Side-chain choices in an antibody Fv against a Roadblock/LAMTOR2 protein

The target was a Roadblock/LAMTOR2 domain-containing protein from Sorangium.

Target sequence: MKPQQAPTDVPRDAVGRCLEEAAQGSGVRAVALAGEQGTLLGGAGGEEDLALLAALGAGCADRIAGYAELDELVDVVSGGDDFYATRLTVCDRTFYLASIGARIPRQHKVAAELGKILAPVLSA

Starting Fv, numbered sequentially along each chain: VH: QVQLVQSGAEVKKPGASVKVSCKASGYTFHHSFINWMRQAPGQGLEWMGWIWLALSYTYYADKFQGRVTFTLDTSISTAYMELSRLRSDDTAVYYCARASDDPDVPNAFGIWGQGTLVTVSS VL: DVVMTQSPLSLPVTLGQPASISCRSSQSLLNKYGNNNLHWYLQKPGQSPQLLIYEASNRFSGVPDRFSGSGSGTDFTLKISRVEAEDVGVYYCMQNLRGRATFGQGTKLEIK

Co-folded model of the target and the binder:
Amino acid sequence: MKPQQAPTDVPRDAVGRCLEEAAQGSGVRAVALAGEQGTLLGGAGGEEDLALLAALGAGCADRIAGYAELDELVDVVSGGDDFYATRLTVCDRTFYLASIGARIPRQHKVAAELGKILAPVLSA
Amino acid sequence: QVQLVQSGAEVKKPGASVKVSCKASGYTFHHSFINWMRQAPGQGLEWMGWIWLALSYTYYADKFQGRVTFTLDTSISTAYMELSRLRSDDTAVYYCARASDDPDVPNAFGIWGQGTLVTVSS
Amino acid sequence: DVVMTQSPLSLPVTLGQPASISCRSSQSLLNKYGNNNLHWYLQKPGQSPQLLIYEASNRFSGVPDRFSGSGSGTDFTLKISRVEAEDVGVYYCMQNLRGRATFGQGTKLEIK
Repeated sequence: MKPQQAPTDVPRDAVGRCLEEAAQGSGVRAVALAGEQGTLLGGAGGEEDLALLAALGAGCADRIAGYAELDELVDVVSGGDDFYATRLTVCDRTFYLASIGARIPRQHKVAAELGKILAPVLSA
Repeated sequence: QVQLVQSGAEVKKPGASVKVSCKASGYTFHHSFINWMRQAPGQGLEWMGWIWLALSYTYYADKFQGRVTFTLDTSISTAYMELSRLRSDDTAVYYCARASDDPDVPNAFGIWGQGTLVTVSS
Repeated sequence: DVVMTQSPLSLPVTLGQPASISCRSSQSLLNKYGNNNLHWYLQKPGQSPQLLIYEASNRFSGVPDRFSGSGSGTDFTLKISRVEAEDVGVYYCMQNLRGRATFGQGTKLEIK
């Protein structure tokens, strides 16, 4: 069995703390950062499926009409609450930010903070 | 162009299982959905559910819940449909289908496999 | 479950004449983007279905312009302006609102 590389390469706890702080006071109930392929890189929230939220961020942010199947998955992860997805550029790479309840505020500042967290892993 | 190529016809006895493959030739196996349909002889099309290629999430039509399983082998770009506890009325042509690569057409099935006849007889 | 009802179920047509197929749904098929999640397929004898019309009125790539779709909400129509021999087969409407697909019963088009 080959060892998993992706989970040990990303400082998930630091990403999660960054997103949790950004979400404070905003009405965000869950948030996830996804890589270009939809892999969960970190997140914050209670009982929500953050891996599904991250994958939906990647699947929904760049599609014009969206797949109707995604609508069902969005309802599963959000429980009927509002869902938001956007593309985020960090260190010249594509990431996706997805949230439930509200949109993450001040996203340019969030991207800058994520850049500090991710730059050592991305340049190594 | 993406093509979906299905496995060959199968003959099964009642109570057995069948596993039909659906291989994508060409690119773009990720971020899409494979939908499965079947068509009994002389009958209309019946939707069975889908699998999300990005994360292997599945949705099964109520009629098939508990008897059907969709799986993926991403290393060979292949989706599978397995139907268990077969009965004679499961005799049908089984199809996989997906949206075309046109981003403006995400919900209609623009690409269909050629179909796989499964015959269930004693 | 959304019920899709096609009419007629059998449609004999003289070559060169128009044809019209109706599809009615038990619920509105407008999605949250303002598009009707209603699509038309043709299954020619011995073939897989092929997409003709997506989102009620849009012709799919390669489909001849004698095919047109119309309607919104619960009532939809597929029209063929002049039927050709290659149009023989079974026509299906399909809704897949929220990714839960339902087909109509099919309309078998035959040349008289």

All structures and effects described here came from computational assessment of the interface, not from experiment.

The first step, heavy-chain F33N in CDR-H1, was predicted to be damaging. The phenylalanine had rested against target Y67, E69, L70 and L73, where a loop runs into a helix. With a small, polar asparagine in its place, the Fv could not be placed reliably on the target, so no new contacts could be read. The loss of a broad nonpolar surface was the likely cause. The starting Fv remained the working design.

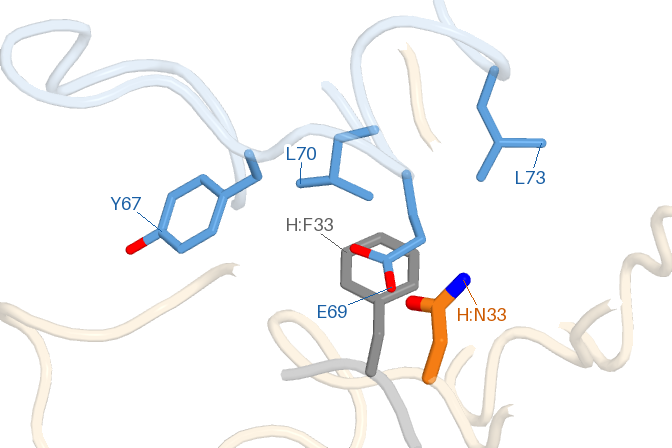
Heavy-chain F33N beside target Y67, E69, L70 and L73, with the old side chain in gray, the new one in orange and target residues in blue. These views use one predicted model apiece and draw its polar contacts as dashes; the text counts only contacts that most of the models share.

Heavy-chain Y59F, in CDR-H2, was predicted to be tolerated. Tyrosine and phenylalanine both lay against target E72, which suggested that the hydroxyl distinguishing them added little. As it brought no gain, the mutation was not kept.

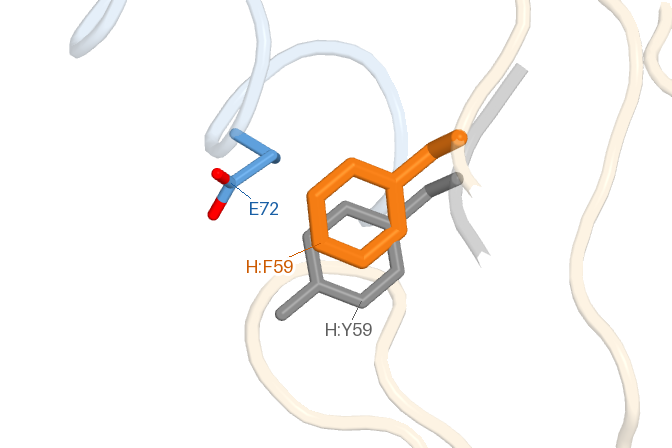
Heavy-chain Y59F next to target E72.

At the same position, heavy-chain Y59T left the Fv about as likely to bind, by the model. The shorter threonine gave up the contact with target E72 and found no lasting replacement, and the hydrogen bond from heavy-chain Y57 to target D49 also disappeared. Neither interaction therefore seemed to carry much weight. The working design kept its tyrosine.

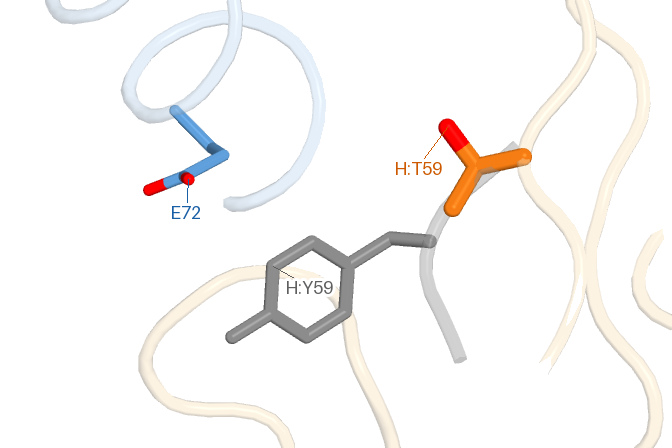
Heavy-chain Y59T, shown with target E72.

Light-chain G99F, in CDR-L3, gave a poorer predicted binder. The glycine backbone had formed a hydrogen bond with the backbone of target A68, whereas the variant had no dependable modelled arrangement on the target. Glycine allows close approach and backbone angles that other residues find difficult, so a bulky ring may have crowded the interface or distorted the loop. The glycine stayed.

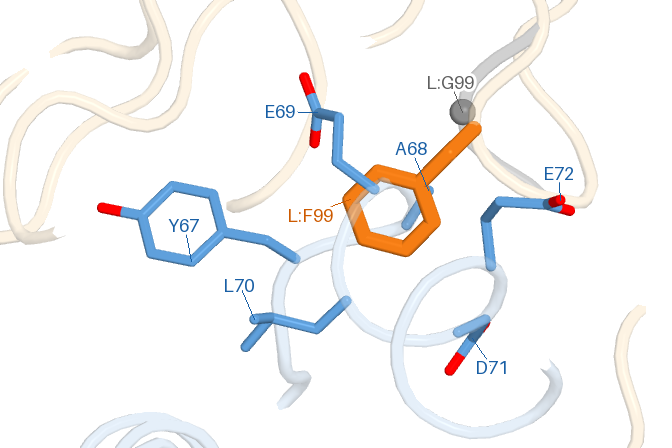
Light-chain G99F, overlaid on the working design's pose, with target residues Y67 through E72.

The next step, heavy-chain H31F in CDR-H1, was predicted to be advantageous. The histidine had only grazed target A58 and Y67. Phenylalanine settled against target Q37 and G38 in a loop and A58 and G59 in a helix. Glycine and alanine leave room for a flat, nonpolar ring to lie near the backbone, which plausibly explained the preference.

The neighbours responded as well. Heavy-chain H30 now lay against target Q37 and hydrogen-bonded to its backbone, and heavy-chain S32 met target Y67, while heavy-chain P106 lost touch with target A65. Some of the benefit may thus have come from seating the whole of CDR-H1 better. H31F entered the working design.

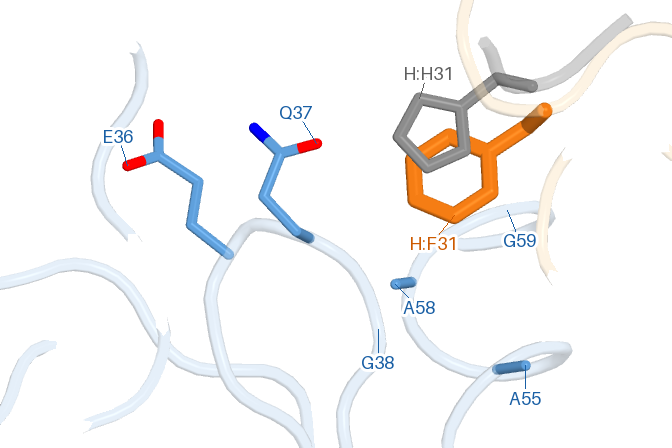
Heavy-chain H31F among target E36, Q37, G38, A55, A58 and G59.

With heavy-chain W50K in CDR-H2, the model judged the Fv less likely to bind than the updated working design. Tryptophan had covered target E69, E72 and L73, while lysine offered only a hydrogen bond to the E69 backbone. Heavy-chain S32 and F33 both lost target Y67, and heavy-chain P106 lost target G66. New contacts appeared, among them heavy-chain Y59 with target L73 and light-chain Y33 with target G66, but they did not make up the difference. Although a positive charge might seem to suit this acidic stretch, the broad ring apparently served better, and it was retained.

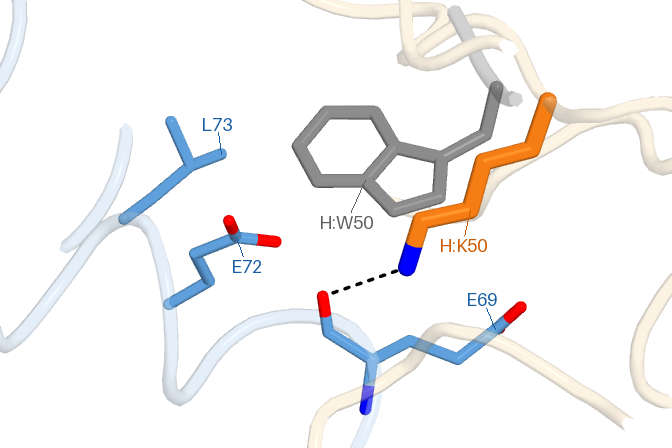
Heavy-chain W50K facing target E69, E72 and L73.

Heavy-chain W52Y, also in CDR-H2, produced a far poorer predicted binder. This tryptophan had spanned a hydrophobic patch on the target's helices, made of L52, A55, L56, L70 and L73. Tyrosine kept the packing only at target L73 and added a hydrogen bond to the backbone of target A55. Contacts also shifted elsewhere, with heavy-chain S32 and N107 both leaving target Y67. The smaller, more polar ring probably covered too little of the leucine-rich surface, and the mutation was dropped.

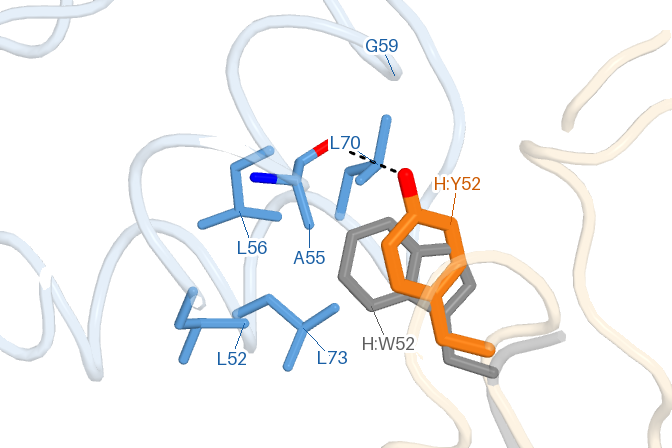
Heavy-chain W52Y with target L52, A55, L56, G59, L70 and L73.

Back in CDR-H1, heavy-chain S32T made no appreciable difference to predicted binding. Threonine touched target Y67 just as serine had. It preserved the hydroxyl, and its extra methyl group found no new partner, so the working design continued with serine.

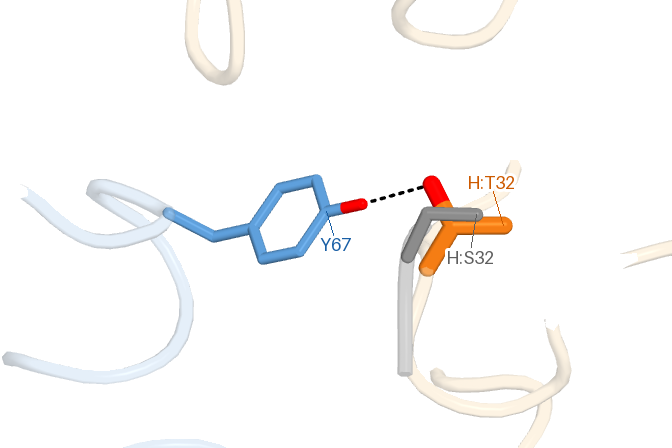
Heavy-chain S32T alongside target Y67.

The neighbouring mutation, heavy-chain F33L, was predicted to be severely damaging. Leucine still reached target E69 and L70 but, unlike phenylalanine, missed Y67 and L73. The losses spread: heavy-chain S32 parted from target Y67, and heavy-chain W50 from target E69 and E72, although heavy-chain H30 gained a hydrogen bond to target Q37. Taken with the asparagine variant, this suggested that the position needed the reach and flat shape of a ring as well as hydrophobicity. Phenylalanine stayed.

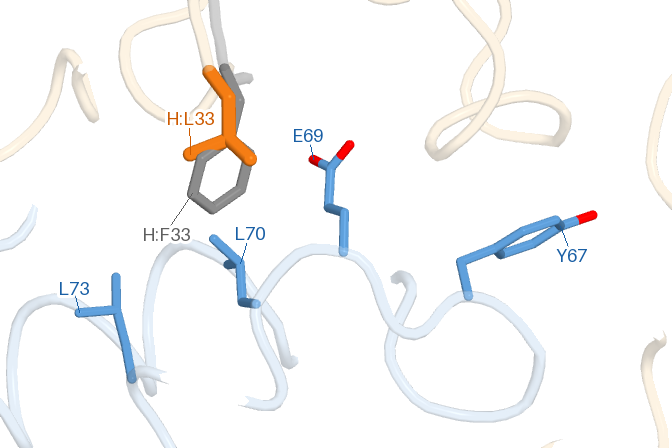
Heavy-chain F33L against target Y67, E69, L70 and L73.

Heavy-chain F29Y, earlier in the same loop, yielded a better predicted binder. The ring lay against target Y67 both before and after the hydroxyl was added, so the contacts did not explain the gain. The mutation was carried forward with H31F.

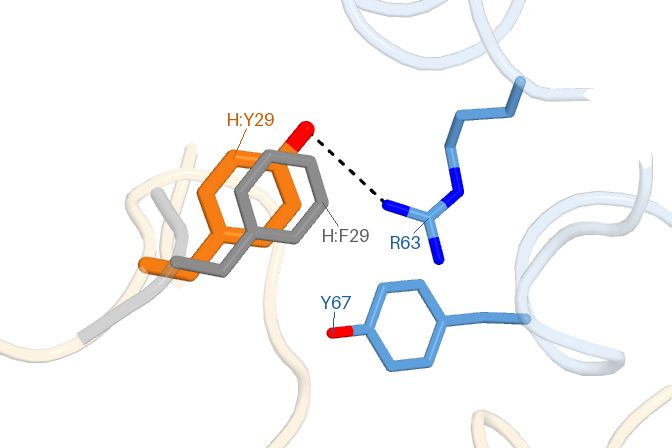
Heavy-chain F29Y near target R63 and Y67.

On that background, heavy-chain S32G made binding less likely, by the model. In the working design the serine now hydrogen-bonded to target Y67, which glycine scarcely reached. Heavy-chain Y29 also lost its contact with that tyrosine, and heavy-chain H30 lost its bond to the backbone of target Q37. Since threonine had been tolerated, a small hydroxyl-bearing side chain may have helped hold CDR-H1 in shape, whereas glycine let it loosen. Serine was kept.

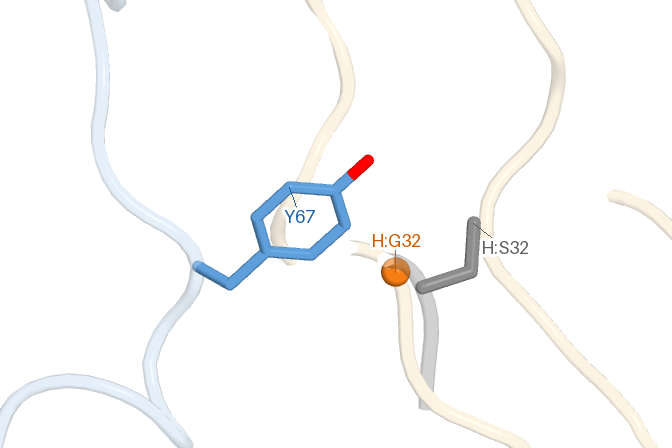
Heavy-chain S32G, drawn with target Y67.

Another CDR-H1 step, heavy-chain F31Y, was predicted to be damaging. Tyrosine remained against target A58 and G59 and formed a hydrogen bond to the backbone of target E36, but it lost the packing that phenylalanine had made with target Q37. A hydroxyl must shed water to enter an interface, and the new bond may not have repaid both that cost and the lost contact. The working design held on to phenylalanine, the least polar of the rings tried here.

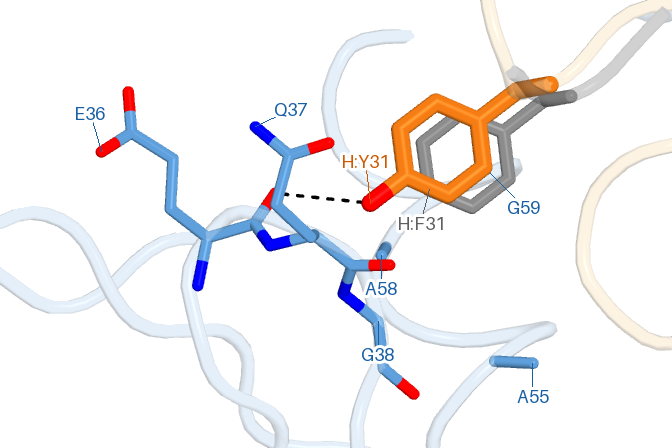
Heavy-chain F31Y surrounded by target E36, Q37, G38, A55, A58 and G59.

Heavy-chain L55I, in CDR-H2, made the Fv more likely to bind, according to the model. Both isomers lay against target L52 and A55. Isoleucine branches closer to the backbone and may have fitted this helical surface more snugly, though the contacts gave no clear reason. The backbone hydrogen bond between light-chain G99 and target A68 was lost, so that bond appeared dispensable. L55I joined the working design.

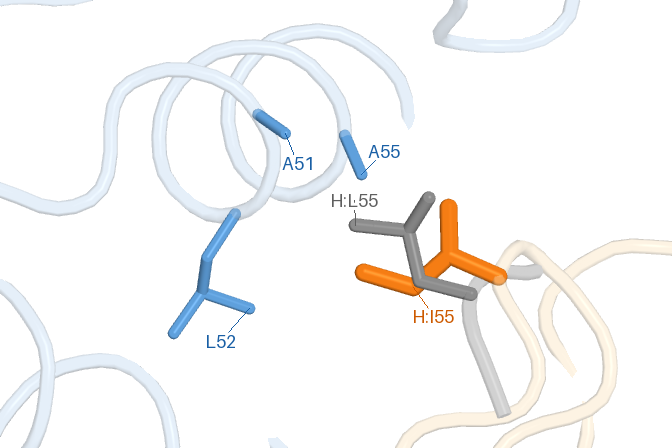
Heavy-chain L55I beside target A51, L52 and A55.

In CDR-L1, light-chain K32H was predicted to be tolerated. Lysine had made a salt bridge with target D71, and histidine only brushed that residue. The bridge apparently contributed little overall, as often happens when water competes for both charges. The mutation was not adopted.

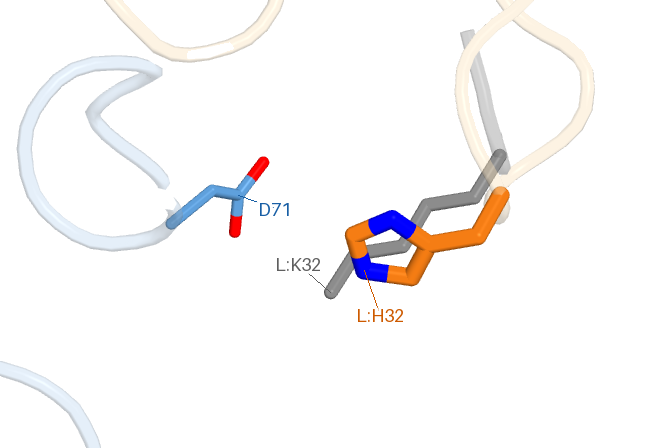
Light-chain K32H opposite target D71.

Light-chain N96L, in CDR-L3, gave neither a better nor a poorer predicted binder. Asparagine had made glancing contact with target A68, and leucine was similarly marginal against target A68 and E69. The position probably engaged the target too lightly for its polarity to matter, and asparagine remained.

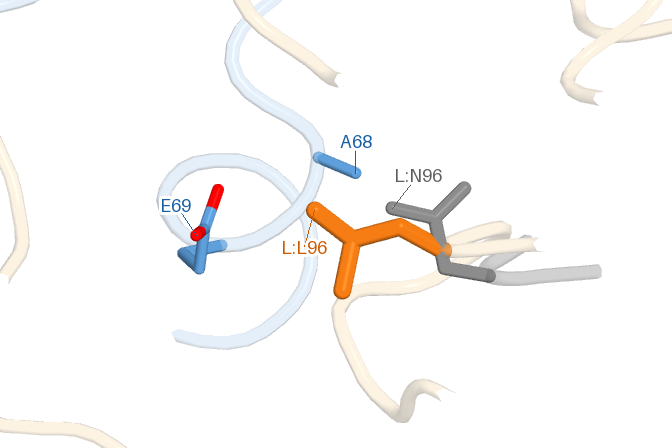
Light-chain N96L with target A68 and E69.

The best design overall carried heavy-chain F29Y+H31F+L55I and an unchanged light chain. It was a far better predicted binder than the starting Fv, and its interface was modelled with confidence.

Final Fv: VH: QVQLVQSGAEVKKPGASVKVSCKASGYTYHFSFINWMRQAPGQGLEWMGWIWLAISYTYYADKFQGRVTFTLDTSISTAYMELSRLRSDDTAVYYCARASDDPDVPNAFGIWGQGTLVTVSS VL: DVVMTQSPLSLPVTLGQPASISCRSSQSLLNKYGNNNLHWYLQKPGQSPQLLIYEASNRFSGVPDRFSGSGSGTDFTLKISRVEAEDVGVYYCMQNLRGRATFGQGTKLEIK

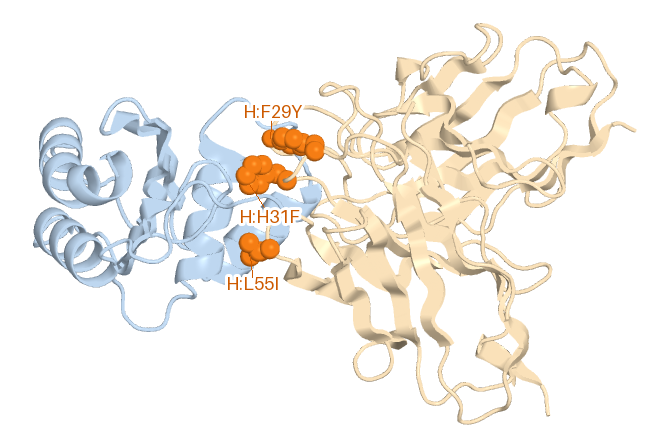
The whole final complex, with the target in pale blue, the Fv in pale orange and the side chains of heavy-chain F29Y+H31F+L55I as orange spheres.

Against this target, the predictions favored an interface built on large heavy-chain aromatics. Heavy-chain W52 covered the patch formed by target L52, A55, L56, L70 and L73, heavy-chain F33 reached from target Y67 to L73, and heavy-chain W50 lay over target E69 and L73. Around that core, the preferred heavy-chain residues were phenylalanine at 31 against target Q37, A58 and G59, and isoleucine at 55 against target L52 and A55. Beside target Y67, the model favored tyrosine at heavy-chain 29 and serine or threonine at heavy-chain 32. Heavy-chain 59 and light-chain 32 and 96 accepted the replacements tried.

The predictions argued against shrinking the core aromatics, even to another ring or another hydrophobic residue. They also disfavored a more polar ring at heavy-chain 31, glycine at heavy-chain 32 and a bulky ring in place of light-chain G99. Wherever a mutated side chain traded packing for a hydrogen bond to the target's backbone, as at heavy-chain 31, 50 and 52, the model preferred the packing.